# Changes to a minibinder against a Brevibacterium SRPBCC protein

The target was an SRPBCC domain-containing protein from Brevibacterium.

Target sequence: MPLNSLQATNSLLRLEWTVAVPPTRTWGLLTEETYLKQWLGKLEQGTVSPEGSFDVDHGDGYKCSSSVLGFATGRTLRYTWKFPDEPTTEVSWELSPVSEGTKLKLDHSGLSDLIDSYRDGWPVHLTYLEAAALGTPLPSTMFWNLHSTFARLSPEK

Starting binder sequence: SVTEEEAKEEYEEYERAYFAIIRLADFFGIDPERFRKVLQKKLKESLKKKVEEAYEKGEFKDKEATAKVIQDIKDKAFDEALKEVKEEEEEEQ

In silico complex, binder last:
């Protein structure tokens, strides 16, 4: 089961996911332009690198700007998360090896009123990430449709 | 305009996307294999009839219009399958 845990309380979203590839591969999915475009968006400026900053276009110029706050190759990645219409928030990834591949932990803090939208959005992004990991990426045009689909799958929060 | 064969290819691409989301059903206590089977049956039953009807009505004008029609067909099938699976699992409890 890929989604292991999903908790959304007090402006903090916590998610755990079992990715079917080793931590080395999962790290590449989180940091490399060629993979980011398959599950998160197009890397338009900068790189996901120590002390770096980067912009990811989630579609039609809707860009998320990030500053890297923590970077331990293959283990942890932490950065700010800023869309034009949202407060600055913080995303933290933690990777650990498991027999099935990688235990991927996500913390997204500072969400306030956005928490329900991101609670439904991150599992969809990670579904895309897993498809990319397996070499069969999903069509990027379906993200918002699948976001709505996941919301209907999920009971009332 | 988009041909019937092109509409069918779009349908198949979107089917993989919905099956990928179904894998998350287990987290909510819904058997993903049962859900996948029920959804696959409903998509198969609706594919020929509903896609052909939409094509004959001229609803496949371009890629954007085609994507929306296909998404609407699949969303309805998804909701019906989810309802059916939940009812089956409740009856077994």
């Amino acid at each position: 089961m890929p989604l292991n845990s999903l908790q959304a309380t007090n402006s903090l979203l916590r998610l755990e996911w079992t990715v079917a590839v080793p931590p080395t591969r999962t790290w590449g999915l989180l940091t490399e332009e060629t993979y980011l475009k398959q599950w998160l968006g197009k890397l338009e400026q900068g790189t996901v690198s120590p002390e770096g900053s980067f912009d990811v276009d989630h579609g039609d110029g809707y860009k998320c700007s990030s500053s890297v706050l923590g970077f331990a190759t293959g283990r942890t990645l932490r950065y700010t998360w800023k869309f034009p219409d949202e407060p600055t928030t913080e995303v933290s990834w933690e990777l650990s090896p498991v027999s099935e591949g990688t235990k991927l932990k996500l913390d997204h803090s500072g969400l306030s009123d956005l928490i329900d939208s991101y609670r439904d959005g991150w599992p969809v992004h990670l579904t895309y990430l897993e498809a990319a990991a397996l070499g069969t990426p999903l069509p990027s045009t379906m993200f918002w449709n699948l976001h709505s689909t996941f919301a209907r799958l999920s009971p009332e929060k | 305009s988009v041909t019937e064969e092109e509409a069918k290819e779009e349908y198949e691409e979107y089917e993989r996307a919905y099956f990928a989301i179904i894998r998350l059903a287990d987290f909510f206590g819904i058997d993903p294999e049962r859900f996948r089977k029920v959804l696959q049956k409903k998509l198969k039953e609706s594919l020929k009839k509903k896609v052909e009807e939409a094509y004959e009505k001229g609803e496949f004008k371009d890629k954007e219009a085609t994507a929306k029609v296909i998404q609407d067909i699949k969303d309805k099938a998804f909701d019906e399958a989810l309802k059916e699976v939940k009812e089956e699992e409740e009856e077994e409890q």

Every structure and every effect on binding described here was computed, not measured.

## A17G

The binder change A17G ranked better than the starting design. In helix 1, alanine had rested against the target's M142 and L146, whereas glycine only grazed those residues and L138. Glycine usually costs a helix some stability, so the gain suggested that space here was tight even for a methyl group. This variant became the current lead.

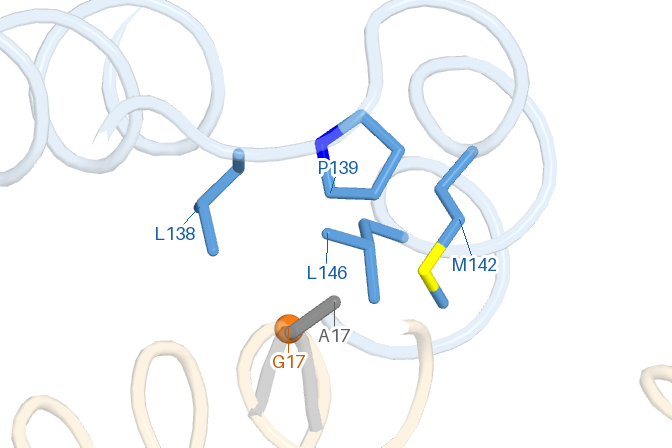
A17G is shown with the old side chain in gray, the new residue in orange, and target residues L138, P139, M142 and L146 in blue. Here and below, any dashes link polar atoms that lie close in one sampled model; the discussion ignores those that don't recur across predictions.

## R23Q+L82K

Together, R23Q+L82K were predicted to weaken binding, and the current lead stood. In helix 1, glutamine exchanged arginine's contact with target P2 for a faint one with M1. In helix 3, leucine had lain against target L153; lysine contacted R152 and L153 and hydrogen-bonded to their backbone and that of S154. This variant alone could not show which change was responsible.

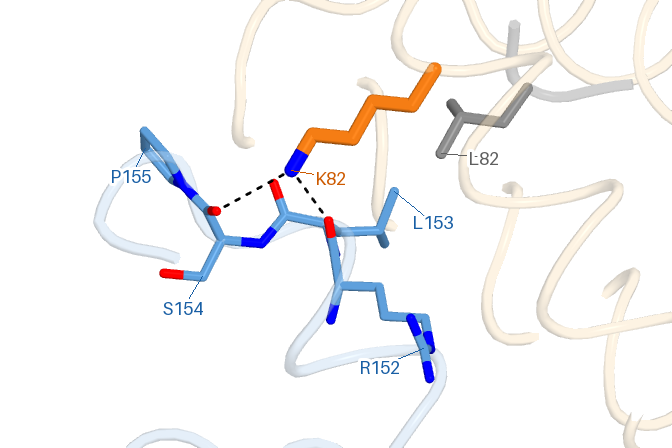
L82K is shown beside target residues R152, L153, S154 and P155.

## R23Q

On its own, R23Q ranked worse than the current lead and was set aside. Glutamine again left target P2 and only brushed M1. Further along the helix, binder Y14 lost its contact with target P139 and its hydrogen bond to T141, so the cost may have involved a shift in how the helix sat.

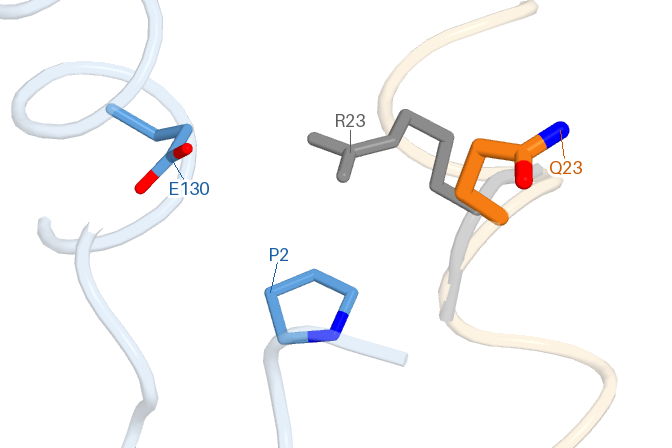
R23Q is shown with target residues P2 and E130.

## G17F

G17F was expected to hurt binding greatly and was rejected. Where glycine had made only light contact, the ring pressed against target M142, N145 and L146. Its binder neighbors lost ground, however: Y14 left target P139 and T141, and Y18 left M142. Glycine, alanine and phenylalanine thus ranked in order of size, smallest first, probably because bulk here wedged the helix away from the target.

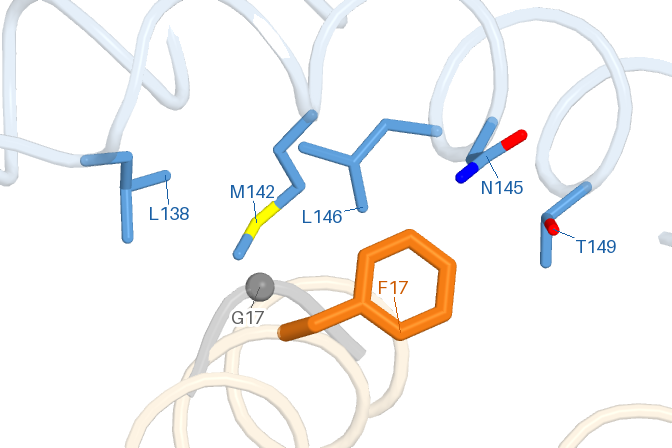
G17F is shown among target residues L138, M142, N145, L146 and T149.

## R16E+F28R

The R16E+F28R variant ranked worse, and neither change was kept. Binder R16 had hydrogen-bonded to the backbone of target T136 and P137 and leaned on L138; glutamate retained only a trace of the L138 contact. Unlike arginine, a carboxylate cannot donate hydrogen bonds to backbone carbonyls.

At binder position 28, arginine preserved phenylalanine's contacts with target F150, L153, S154 and P155. It added a salt bridge to D120, but also came near the positively charged R119. Either change could have caused the decline.

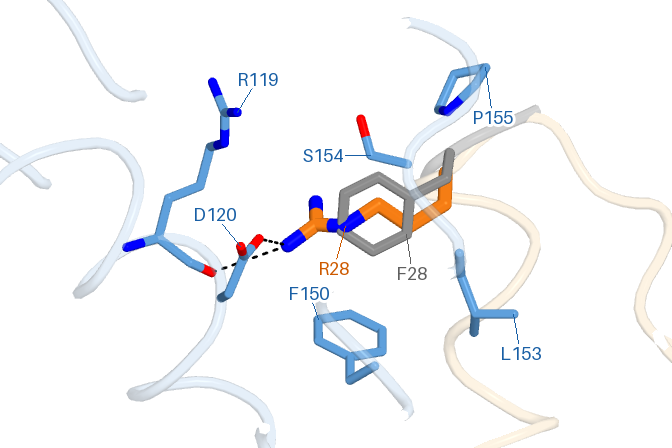
F28R is shown, with the old binder superimposed on the new pose, near target residues R119, D120, F150, L153, S154 and P155.

## E13D

E13D was predicted to weaken binding and was dropped. In helix 1, glutamate had lain against target P139, which aspartate scarcely reached, and binder Y14 also lost hold of that proline. Since the charge was unchanged, the missing methylene group was the likely cause.

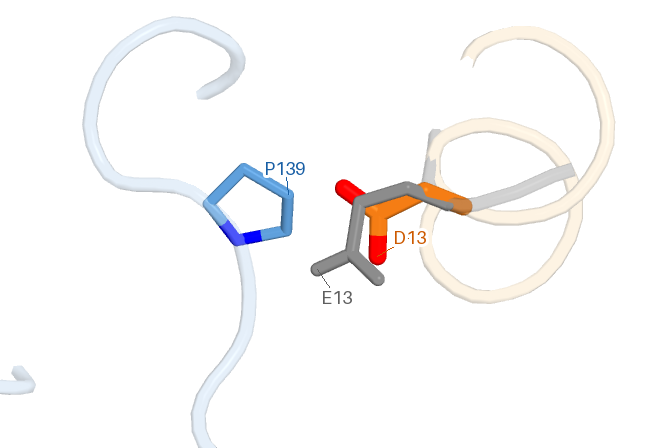
E13D is shown next to target residue P139.

## Y14H+Y18R

Replacing two helix 1 tyrosines, Y14H+Y18R, was expected to hurt, so the current lead remained. Histidine stayed on target M142 but gave up P139 and the hydrogen bond to T141. Arginine merely skimmed target M142, L146 and T149, which binder Y18 had covered. This largely nonpolar patch plausibly preferred the tyrosine rings, although the two effects could not be separated.

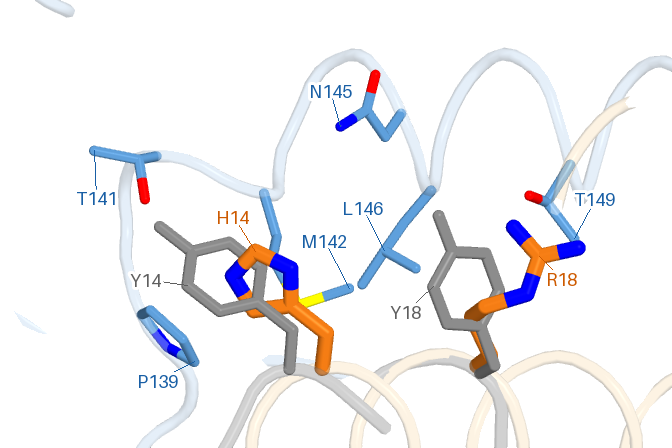
Y14H+Y18R is shown with target residues P139, T141, M142, N145, L146 and T149.

## A20G

With A20G, the design ranked worse, and alanine was retained. It had lightly touched target T127 and L138 from helix 1; glycine kept only the T127 contact, and binder Y14 slipped off target P139. Here glycine may have added flexibility without relieving any crowding.

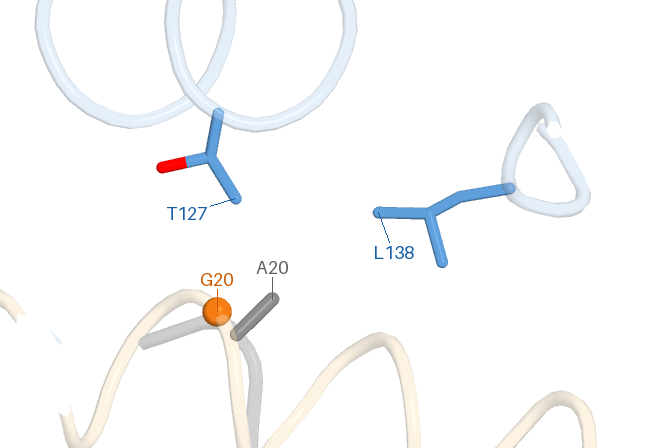
A20G is shown near target residues T127 and L138.

## L82K

Taken alone, L82K was predicted to weaken binding and was not adopted. Lysine traded leucine's nonpolar contact with target L153 for hydrogen bonds to the backbone of R152, L153 and S154. Binder Y14 and Y18 also lost contacts. Hydrogen bonds at an interface must compete with water, and these perhaps did not repay the lost packing.

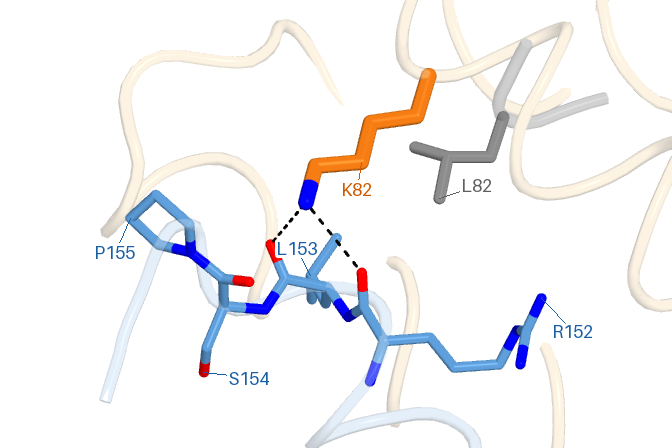
L82K is shown alongside target residues R152 through P155.

## R23Q+Q71M

The combination R23Q+Q71M was predicted to strengthen binding, and both changes entered the current lead. In helix 3, methionine gave up glutamine's hydrogen bond to target N145 but still lay against it and also reached M142, a suitable partner for a flexible nonpolar chain. Binder D75 now hydrogen-bonded to target N145, and this time binder Q23 held on to target P2.

Because R23Q alone had ranked worse in the same background, Q71M appeared to supply the gain, though it was never tried by itself.

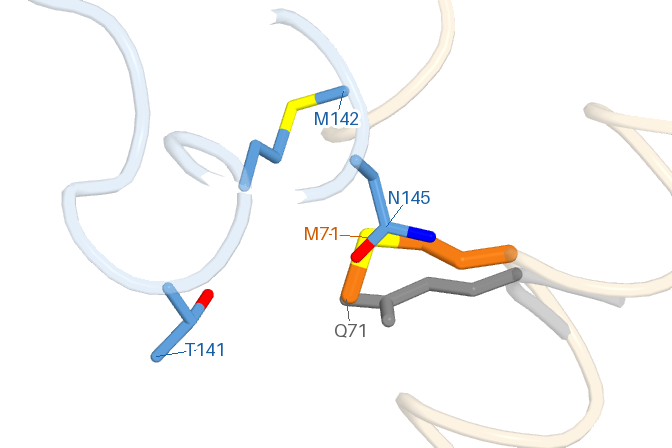
Q71M is shown with target residues T141, M142 and N145.

## Y18P+A25T

Y18P+A25T ranked far worse than the current lead and was discarded. Tyrosine had covered target M142 and L146, while proline hardly reached L146. Threonine, later in helix 1, kept alanine's contact with target L153. Proline was the likelier culprit, since it removed the ring and lacks the backbone NH that a helix uses, but neither change was isolated.

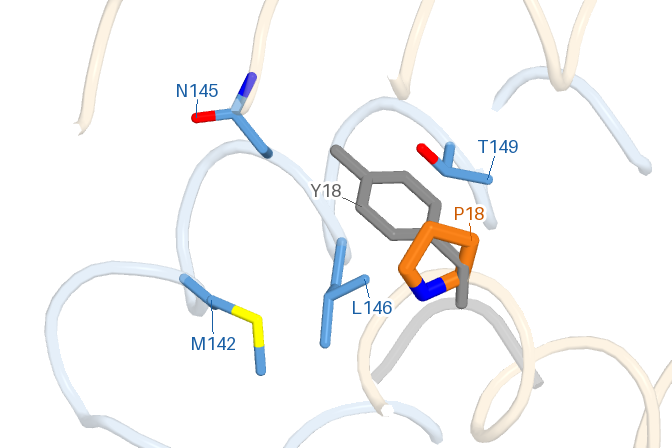
Y18P is shown facing target residues M142, N145, L146 and T149.

## F28L

F28L was expected to hurt binding, so phenylalanine stayed. Its ring had spanned target F150, L153, S154 and P155, whereas leucine reached only L153 and S154. Nonpolar character alone seemed insufficient at a site where a broad ring could meet both an aromatic residue and a proline.

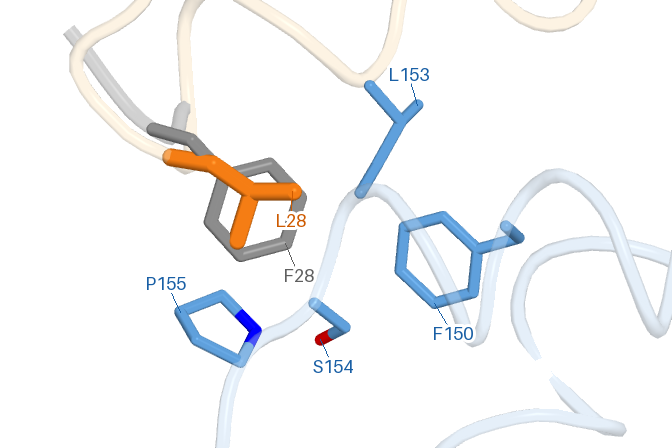
F28L is shown against target residues F150, L153, S154 and P155.

## K74Q

K74Q was expected to help and was carried into the current lead. Neither lysine nor glutamine at this helix 3 position made lasting contact with the target, and elsewhere binder R16 lost its packing against target T136. The contacts did not explain the gain.

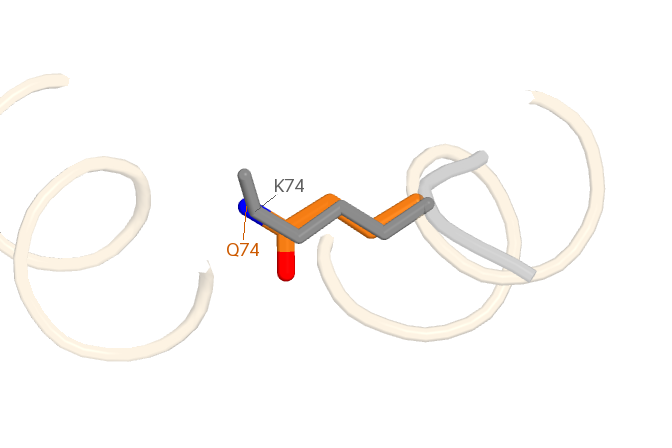
K74Q is shown with no target residue near enough to draw.

## D79T

D79T left the ranking about the same and was not taken up. In helix 3, aspartate had formed a salt bridge with target R152, which threonine only grazed. Binder D75 lost its hydrogen bond to target N145, while binder Y18 and I21 gained contact with target T149, and binder F35 with target L153. Either the polar links contributed little or the new packing offset their loss.

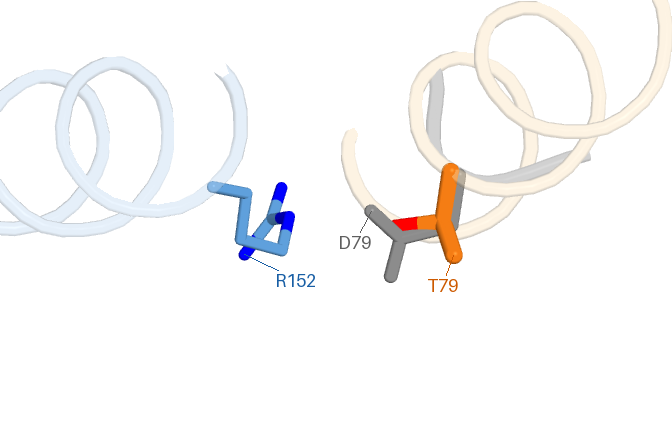
D79T is shown beside target residue R152.

## Y14F

Predicted binding was essentially unchanged by Y14F, and the current lead kept its tyrosine. Phenylalanine still sat against target P139 and M142 but had no hydroxyl to bond with T141. The ring therefore seemed to matter more than the hydrogen bond.

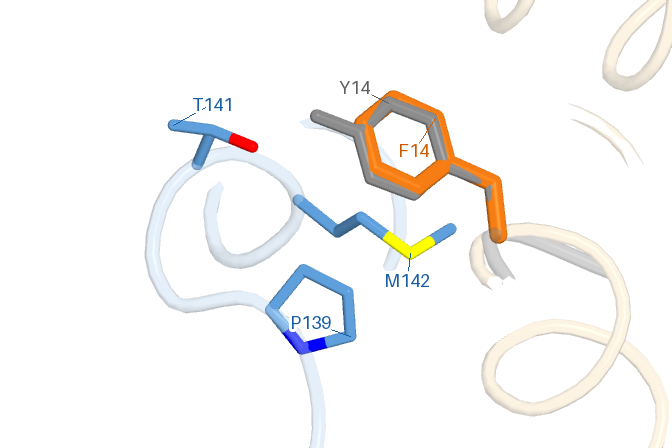
Y14F is shown with target residues P139, T141 and M142.

## The resulting design

The best design overall carried A17G+R23Q+Q71M+K74Q. It ranked far better than the start, and its interface was predicted with confidence.

Final binder sequence: SVTEEEAKEEYEEYERGYFAIIQLADFFGIDPERFRKVLQKKLKESLKKKVEEAYEKGEFKDKEATAKVIMDIQDKAFDEALKEVKEEEEEEQ

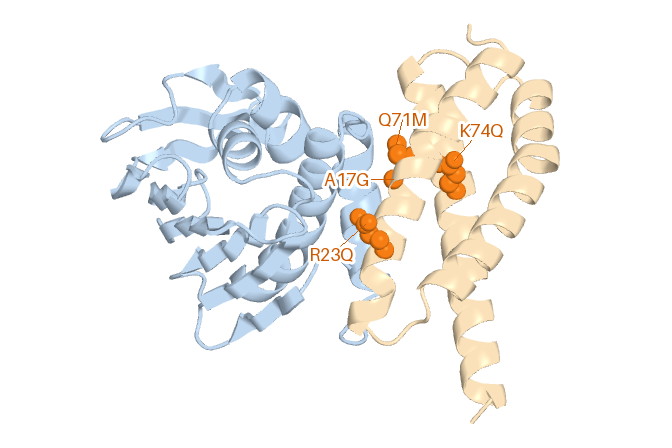
The whole final complex is shown with the target in pale blue, the binder in pale orange, and side chains that differ from the start as orange spheres.

## What the predictions favored against this target

The predictions favored a close, largely nonpolar fit along binder helix 1. This meant glycine at position 17 opposite target M142 and L146, tyrosine or phenylalanine at 14 against P139 and M142, and phenylalanine at 28 reaching F150 and P155. Glutamate was preferred to aspartate at 13, and alanine to glycine at 20. Binder R16 and Y18 looked worth keeping, though they were changed only in pairs. Binder I21, L24 and F27 also lined the interface but were never varied.

On binder helix 3, the predictions favored methionine at 71 near target M142, leucine at 82 against target L153 and, for unclear reasons, glutamine at 74. Position 79 accepted either aspartate or threonine. The changes to avoid were bulk at 17, probably proline at 18, glutamine at 23 on its own, and lysine at 82 despite its added hydrogen bonds.